# Minibinder mutations against a C4-type zinc ribbon domain-containing protein

The target is a C4-type zinc ribbon domain-containing protein from Eubacteriales.

Target sequence: MNEYILQFQQLDLKLRKIEQELGATEERRRSKQLHQYLKESEEKLKQLEEHAEQLSLRLDKLKDSYAENKELIAEYAAAVDKSIDLDELNYLNKKFNDLSKTVSLLDRDMAALLKDMEDTSAQFEEYRQKLPKAKKQYSEAKSSFDEVRKSREPEIIEIRKKMAQAEKKISPELLEKYRKLKSQGVYPPFVSLSGENQCGGCRVDMPMSLVSKLSDKGYIECENCHRIIYKSE

Starting binder sequence: MKKKLLVLRIESFLHFYRWIKRIREALMELAKLIEGYKKKPPKGDPPSSKAIRKLKEKIKKILEKILKLYDEIDKDDEKYKEKLEKM

Co-folded model of the target and the binder:
């Protein structure tokens, strides 16, 4: 087994541990929480802006409906002047009742629109009051985490330098296998035997015929998890 | 800026809504007038020219009130448009 791939994996494990430690810090959690809040707030503000445009269209539609009624009222007023008997006035009264029904049917839409406008305005005010403070808190939280991260940065740089040096001595074939298994969540990809015949990763027993091939080939593939199993000694 | 536009729209809507409620009340008054006339028609069959003229005058007065309320809506809408252009 190429010792440089195992060295690369040990360094990568150390990086993973440092990343896990940084991710577990209170500074990181605070920074991520504020970032997510700001992102969600920006999306919500965009939705509020689009909603306000729809409220404007709804109001315009209601105004158009009432403008049509104005024209009909003027027409029917002229028709009243020309009426000569009760039958003609009764006909026009049916038209006035139809207009009254139209206005009454829109009343519920008017009340709902007003409430929606007021609710929308209140939501804009809430975000306008909270967002500047949250942006300042996020900047401070990010700066605090950057300080924590910088305290580990020399260690990270040294590990990455050593990994780059080891990588140059690793066959592209082995490195591809490492990256593929890591991307699939199979980590660490390279393990030794546990006991006489168990995969060091998943602990599943392997046939002794497969284990015997380890001496000939230097490594074998676990039939269950597909990790590469190497001889530890 | 988006909040100031919405506040202006709410103010415009409140004026519009107030006028519309008064128009609705006037239409209901008109309906009561004509229904009352149908239940207790003026004496005579057919009704006299004077009785018809009085009913027409009452109907016309209510319709003129409604048209004046629409004029107020138009005035408020022009003020709203002027305020909107200044933003």
């Amino acid at each position: 087994m190429n010792e440089y791939i195992l060295q690369f994996q040990q360094l990568d494990l150390k990086l993973r541990k440092i990343e896990q430690e940084l991710g577990a810090t209170e500074e990181r959690r605070r920074s991520k929480q504020l970032h997510q809040y700001l992102k969600e707030s920006e999306e919500k503000l965009k939705q509020l802006e689009e909603h306000a445009e729809q409220l404007s269209l709804r109001l315009d539609k209601l105004k158009d409906s009432y403008a049509e009624n104005k024209e009909l009222i003027a027409e029917y007023a002229a028709a009243v002047d020309k009426s000569i008997d009760l039958d003609e006035l009764n006909y026009l009264n049916k038209k006035f009742n139809d207009l009254s029904k139209t206005v009454s049917l829109l009343d519920r839409d008017m009340a709902a629109l007003l409430k929606d406008m007021e609710d929308t305005s209140a939501q804009f005010e809430e975000y306008r009051q909270k967002l500047p403070k949250a942006k300042k808190q996020y900047s401070e939280a990010k700066s605090s985490f950057d300080e924590v991260r910088k305290s580990r940065e020399p260690e990270i740089i040294e590990i990455r330098k050593k990994m780059a040096q080891a990588e140059k001595k690793i066959s592209p074939e082995l490195l591809e296998k490492y990256r593929k298994l890591k991307s699939q969540g199979v980590y660490p990809p390279f393990v030794s035997l546990s006991g006489e015949n168990q995969c060091g990763g998943c602990r599943v027993d392997m046939p002794m015929s497969l284990v015997s091939k380890l001496s000939d080939k230097g490594y074998i593939e676990c039939e269950n998890c597909h990790r590469i199993i190497y001889k530890s000694e | 800026m988006k909040k100031k536009l919405l506040v202006l729209r709410i103010e415009s809507f409140l004026h519009f809504y107030r006028w519309i409620k008064r128009i609705r009340e006037a239409l209901m008054e008109l309906a009561k007038l004509i229904e009352g006339y149908k239940k207790k028609p003026p004496k005579g069959d057919p009704p006299s020219s004077k009785a018809i003229r009085k009913l027409k005058e009452k109907i016309k007065k209510i319709l003129e009130k409604i048209l004046k309320l629409y004029d107020e809506i138009d005035k408020d809408d022009e003020k709203y448009k002027e305020k909107l252009e200044k933003m």

All structures and binding effects described here are computed, not measured.

## The target's Phe96 surface and neighboring loop

The first mutant has asparagine in place of the binder's Leu27, tyrosine in place of Lys38 and tryptophan in place of Ile59. Predicted affinity falls sharply. Asn27 loses the target's Val103, while Tyr38 adds a hydrogen bond to its Asp87. Trp59 extends beyond the target's Val80 to Leu89, Leu92, Asn93 and Phe96. A polar group on a nonpolar patch, or crowding by the large ring, could be responsible.

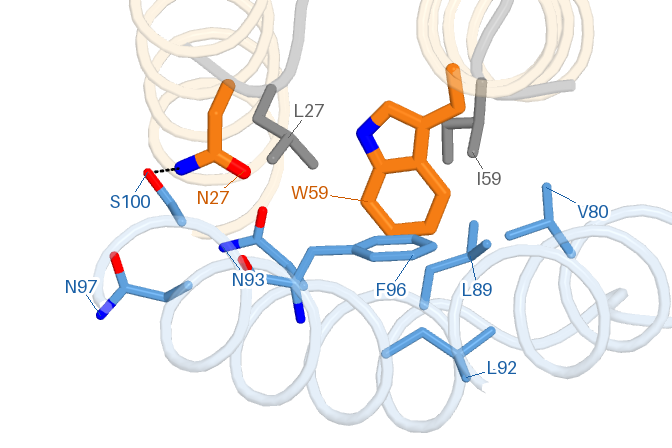
Trp59 and Asn27 near the target's Val80, Phe96 and Ser100, with old side chains in gray, new ones in orange and target residues in blue. Dashes in these pictures mark polar contacts in a single prediction; the discussion ignores those that don't recur across predictions.

With isoleucine in place of Leu63 in the binder's second helix, predicted affinity falls. The side chain still meets the target's Ala77 and Phe96 but no longer its Ile73. The two residues are isomers, so the site appears sensitive to shape.

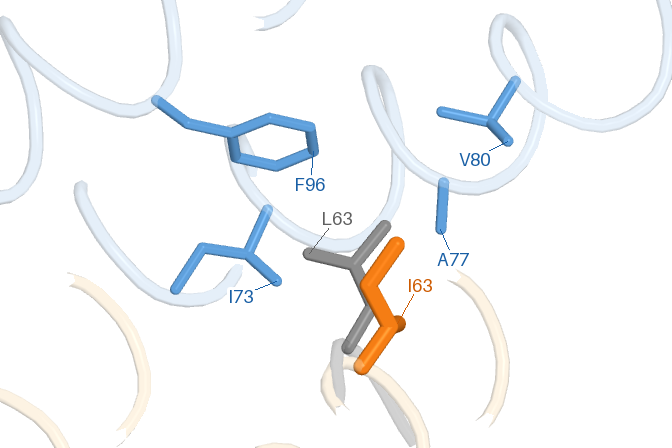
Isoleucine in place of Leu63, with the target's Ile73, Ala77 and Phe96.

Tyrosine in place of both Lys38 and Ile52, with tryptophan in place of Asp77, leaves predicted affinity about the same. Both tyrosines lie against the target's Leu86, and Tyr38 hydrogen-bonds to the backbone of its Asn90. Trp77 trades a salt bridge with the target's Lys63 for packing against that residue and Leu59. Gains and losses may cancel.

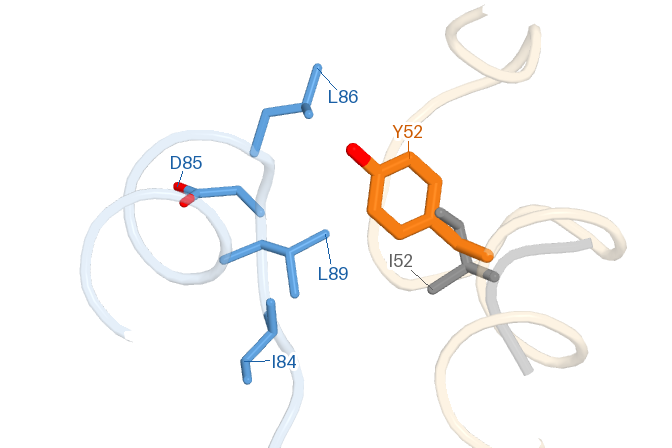
Tyrosine in place of Ile52, with the target's Leu86 and Leu89.

Alanine in place of Lys3 and arginine in place of Lys56 raise predicted affinity, and this mutant becomes the parent sequence. Ala3 gives up a salt bridge with the target's Glu125 and rests on its Phe124, a nonpolar partner for a methyl group. Arg56 keeps the target's Val80 and a hydrogen bond to the Asp81 backbone, and exchanges Leu89 for Ile84 in the loop. Neither mutation is tested alone.

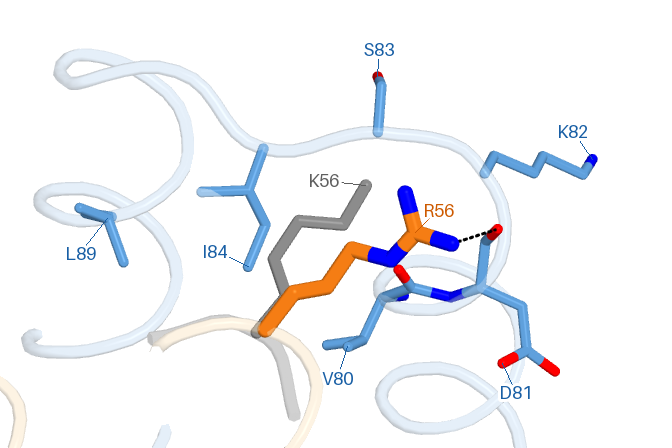
Arginine in place of Lys56, with the target's Val80, Asp81 and Ile84.

## The middle of the interface and its flanks

The next mutant carries histidine in place of Val7, leucine in place of Tyr17 and phenylalanine in place of Tyr37, all in the binder's first helix. Predicted affinity holds steady. Leu17 stays on the target's Met110 and swaps Asp107 and Ala111 for Leu114. Phe37 meets the target's Leu89 as tyrosine does, suggesting that the hydroxyl is dispensable. Position 7 goes from marginal contact to no lasting contact.

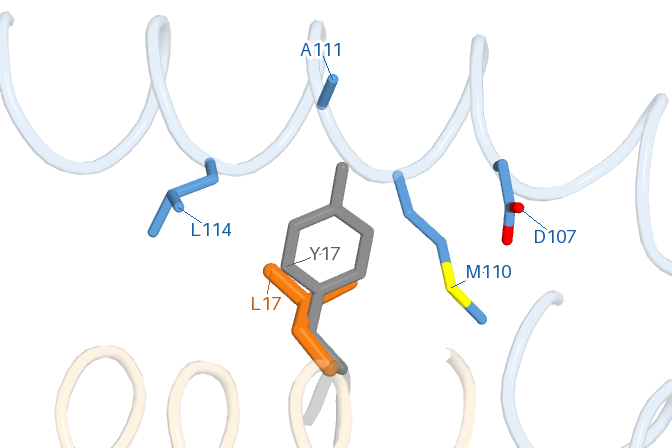
Leucine in place of Tyr17, with the target's Asp107, Met110 and Leu114.

Predicted affinity changes little with valine in place of Phe13 and tyrosine in place of Leu55. Val13 retains the target's Leu59 and Leu114, loses Met110 and Leu113, and gains Met117. Tyr55 adds packing on the target's Leu86 and a hydrogen bond to Asn93. Position 13 apparently does not require a ring.

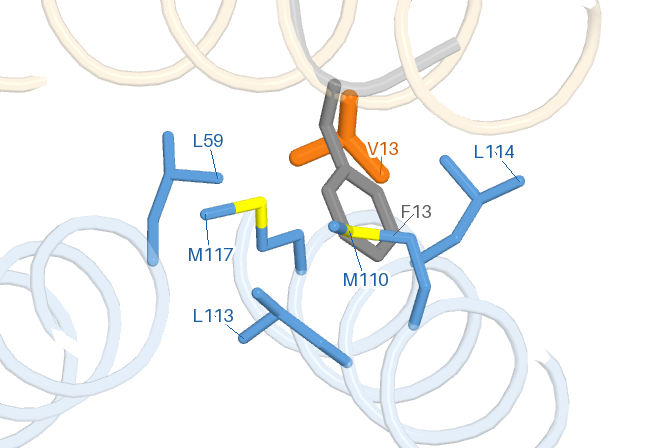
Valine in place of Phe13, with the target's Leu59, Leu114 and Met117.

Methionine in place of Leu27, again with tyrosine in place of Leu55, has no clear effect on predicted affinity. Flexible, nonpolar Met27 reaches the target's Ile73 instead of Val103 and keeps Leu99 and Ser100. The hydrogen bond from Tyr55 to the target's Asn93 recurs without evident benefit.

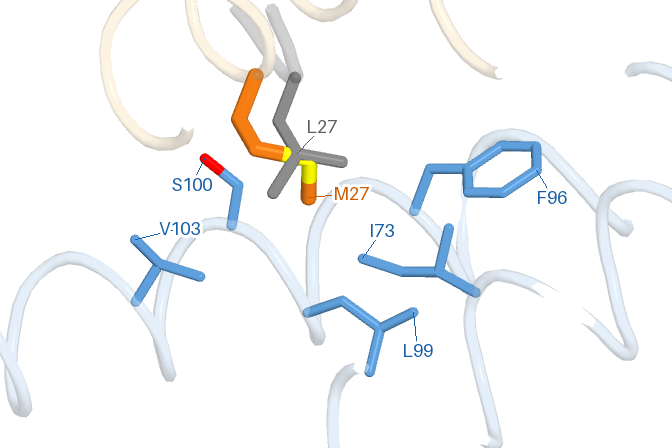
Methionine in place of Leu27, with the target's Ile73, Leu99 and Val103.

Leucine in place of Phe16 and methionine in place of Leu63 lower predicted affinity. Leu16 keeps the target's Tyr66 and Met110 but loses Lys63, whose long side chain can lie against an aromatic ring. Met63 preserves leucine's contacts with the target's Ile73, Tyr76, Ala77 and Phe96. The contacts point toward position 16, although a poorer fit at 63 is also possible.

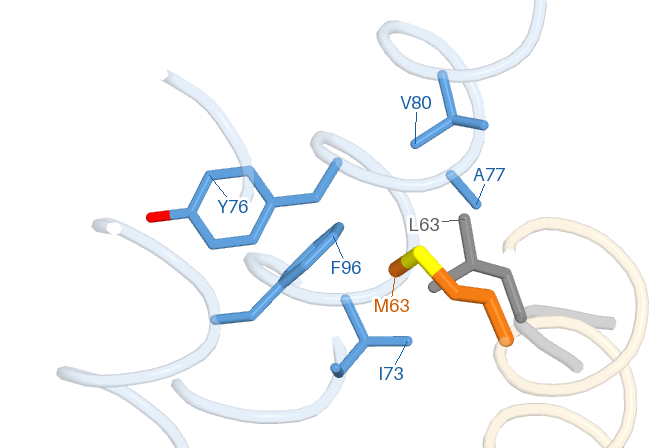
Methionine in place of Leu63, with the target's Ile73, Tyr76, Ala77 and Phe96.

When the binder has lysine in place of Tyr17, valine in place of Ile20 and tyrosine in place of Asp77, predicted affinity falls steeply. Lys17 forms a salt bridge with the target's Asp107 but brings a charge beside Met110 and Ala111. The shorter Val20 loses the target's Tyr66, and Tyr77 cannot form a salt bridge with its Lys63. That bridge is also absent from the neutral Trp77 mutant, so positions 17 and 20 are the likelier causes.

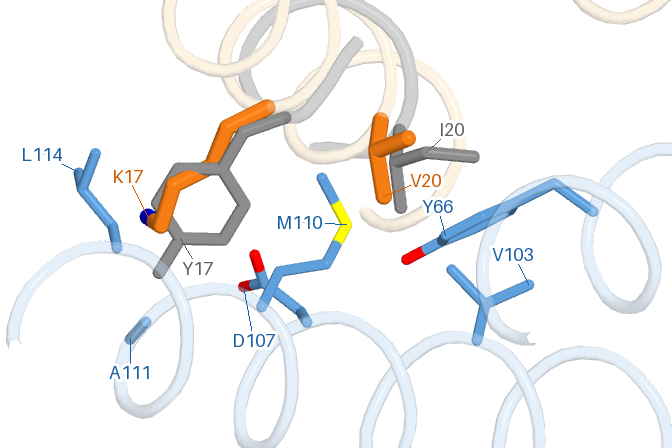
Lysine in place of Tyr17 and valine in place of Ile20, with the target's Tyr66, Asp107 and Met110.

A mutant with tyrosine in place of Leu27, methionine in place of Leu30 and glutamine in place of Arg56 matches the parent sequence in predicted affinity. Tyr27 keeps leucine's partners, reaches the target's Ile73 and hydrogen-bonds to its Asn69. Met30 stays on the target's Phe96, and Gln56 hydrogen-bonds to the backbone at Val80 and Lys82. Position 27 seems to accept varied side chains with ample nonpolar surface.

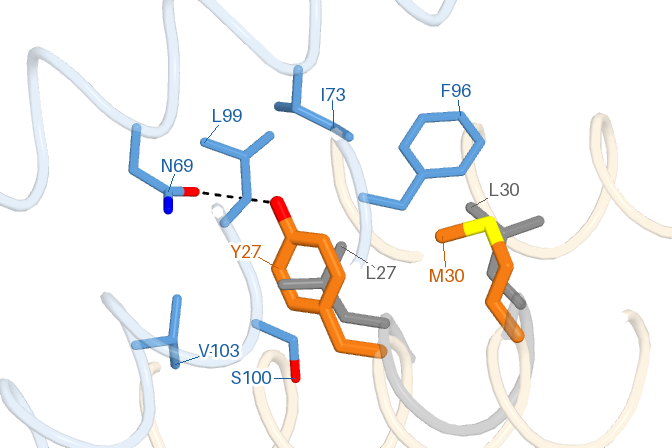
Tyrosine in place of Leu27 and methionine in place of Leu30, with the target's Asn69, Phe96 and Val103.

## Around the target's Lys63 and Leu114

Phenylalanine in place of Ile10, glutamine in place of Phe16 and isoleucine in place of Leu30 together reduce predicted affinity. Phe10 spreads from the target's Met117 onto Leu114 and Glu118, and Ile30 keeps Phe96. Gln16, however, loses the target's Tyr66 and only grazes Lys63 and Met110. The binder's Arg9 also comes close to the like-charged Lys63. Both mutants lacking Phe16 fare worse, which suggests that its ring matters.

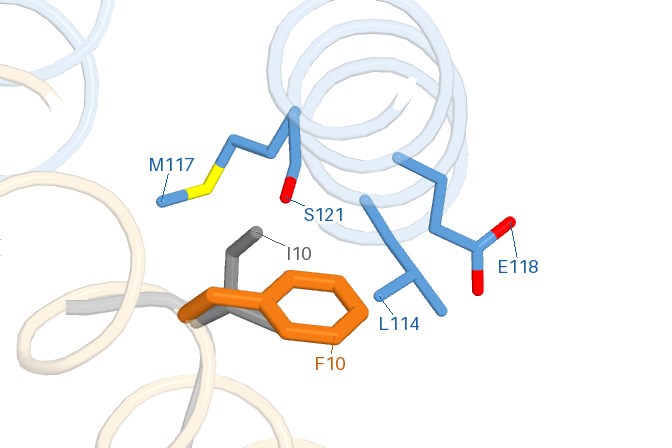
Phenylalanine in place of Ile10, with the target's Leu114, Met117 and Glu118.

With glutamate in place of Ser12, predicted affinity rises, and the mutation enters the parent sequence. A hydrogen bond to the target's Lys63 becomes a salt bridge. This mutation stands alone, so the gain belongs to it, most plausibly through charge pairing.

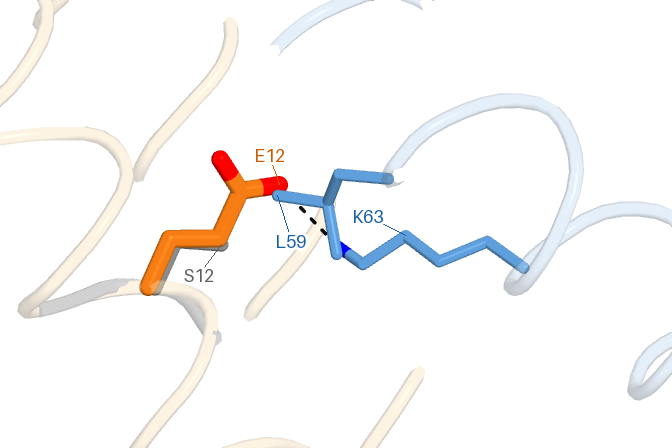
Glutamate in place of Ser12, with the target's Leu59 and Lys63.

## Contacts along both binder helices

Alanine in place of Arg56, valine in place of Ile59 and methionine in place of Asp71 leave predicted affinity essentially unchanged. Ala56 only brushes the target's Val80 and Ile84, while Val59 still packs against Val80. Met71 loses a faint contact with the target's Lys70. Arginine thus seems unnecessary at 56, hinting that Ala3 may account for the earlier gain.

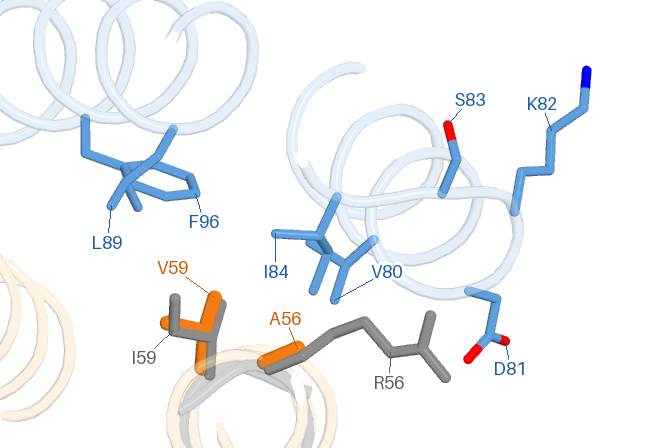
Alanine in place of Arg56 and valine in place of Ile59, with the target's Val80, Ile84 and Phe96.

Predicted affinity falls with isoleucine in place of Leu14, aspartate in place of Glu35 and glycine in place of the binder's Ile73. Ile14 retains little contact with the target's Leu114, Asp35 loses a marginal one with Asn93, and Gly73 has no side chain to offer Tyr66. Lost packing is a plausible cause, and glycine may also loosen the second helix.

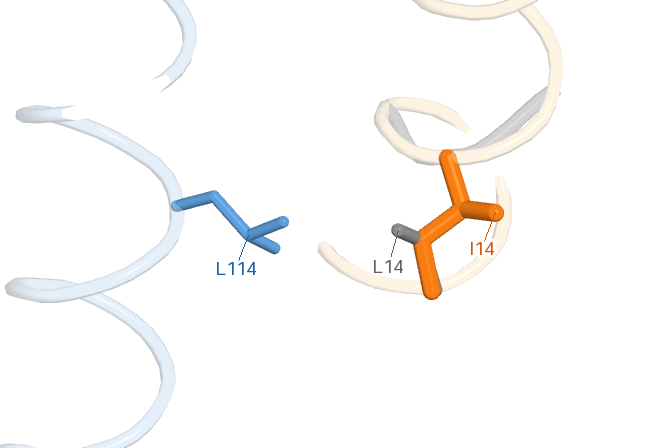
Isoleucine in place of Leu14, with the target's Leu114.

Histidine in place of Tyr17 makes little difference to predicted affinity. It keeps the target's Met110 but loses both packing and a hydrogen bond with Asp107. As the leucine mutant also suggests, contact with that aspartate appears optional here.

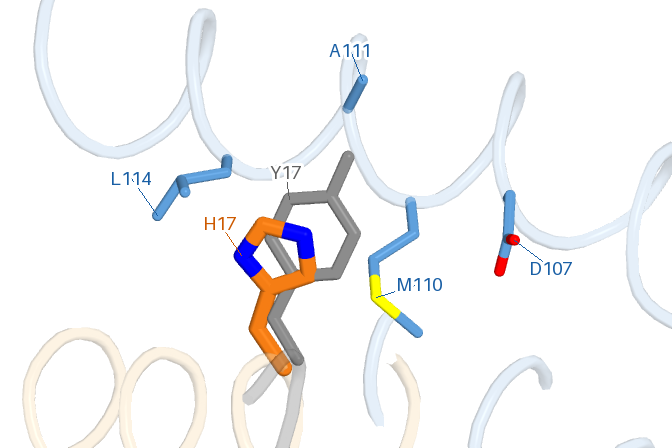
Histidine in place of Tyr17, with the target's Asp107 and Met110.

With arginine in place of Lys38, predicted affinity stays level. Lysine hardly reaches the target, whereas arginine packs against its Leu89 and Asn93 and hydrogen-bonds to Asn90. The added contacts bring no evident gain, perhaps because water competes at this edge.

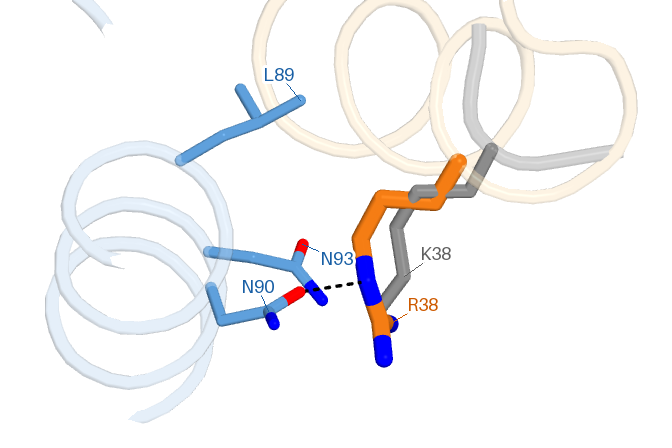
Arginine in place of Lys38, with the target's Leu89, Asn90 and Asn93.

Phenylalanine in place of the binder's Tyr70 is likewise neutral for predicted affinity. The ring remains against the target's Tyr66, Asn69 and Lys70, and the hydrogen bond to the Lys70 backbone disappears. The hydroxyl therefore seems to contribute little.

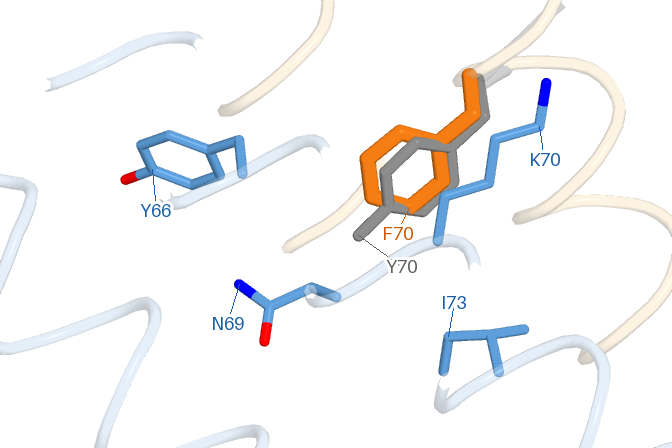
Phenylalanine in place of Tyr70, with the target's Tyr66, Asn69 and Lys70.

## The target's Met117 surface

Phenylalanine in place of both Leu6 and Ile10, with alanine in place of Phe13, raises predicted affinity, and all three mutations are kept. Phe6 retains the target's Met117, Thr120, Ser121 and Phe124 and adds its Ala52 and Leu55. Phe10 adds the target's Leu114 and Ser121, while Ala13 keeps only Leu59 and Met117. Shrinking residue 13 may make room for the new rings. Phe10 also appears in an earlier mutant with lower predicted affinity, so the credit goes to the combination.

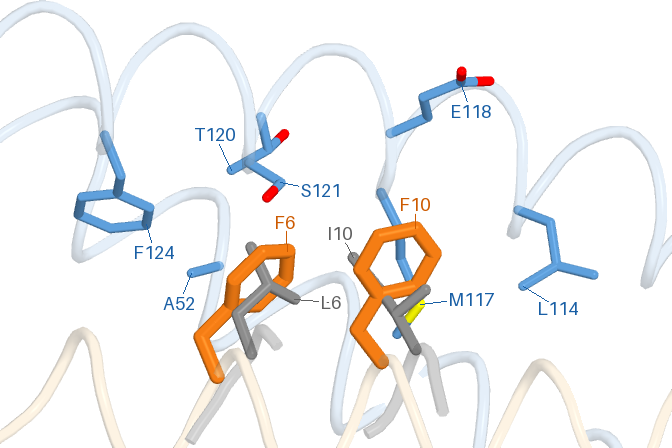
Phenylalanine in place of Leu6 and Ile10, with the target's Ala52, Leu114, Met117 and Phe124.

## What the predictions favor

This last mutant is the best overall, with predicted affinity far above the starting design's and a confidently modelled interface. It carries Ala3, Phe6, Phe10, Glu12, Ala13 and Arg56.

Final binder sequence: MKAKLFVLRFEEALHFYRWIKRIREALMELAKLIEGYKKKPPKGDPPSSKAIRKLREKIKKILEKILKLYDEIDKDDEKYKEKLEKM

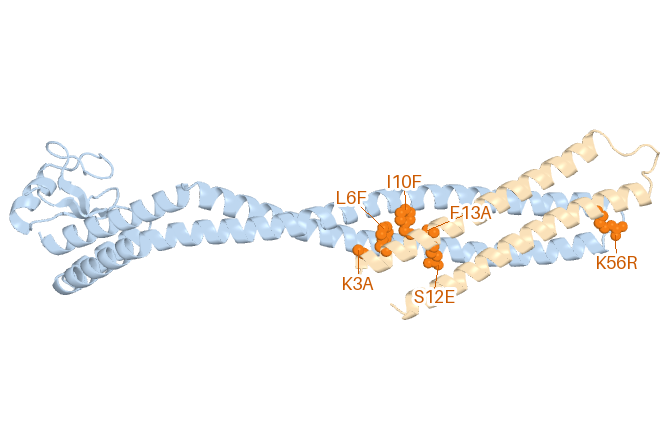
The final complex, with the target in pale blue, the binder in pale orange and side chains that differ from the start as orange spheres.

The predictions favor a long nonpolar face on two binder helices, bordered by complementary charges. Near the target's Met117 and Phe124, they favor aromatic rings at binder positions 6 and 10 combined with small residues at 3 and 13. The target's Lys63 is best served by glutamate at 12 and, apparently, phenylalanine at 16. Leucine is preferred at 63, against the target's Ala77 and Phe96. Leu14, Ile20 and Ile73 of the binder are worth retaining, although each is changed only in combination. The final model also pairs the binder's Arg9, Arg24, Lys60 and Asp74 with the target's Asp60, Asp107, Asp81 and Lys70, respectively, but these pairs are untested.

Binder positions 38, 55 and 56 tolerate variety, and extra hydrogen bonds at 38 and 55 bring no predicted gain. Isoleucine at 63 is disfavored on its own. Evidence from combined mutations also argues against removing the ring at 16 and against lysine at 17, asparagine at 27, tryptophan at 59 and glycine at 73.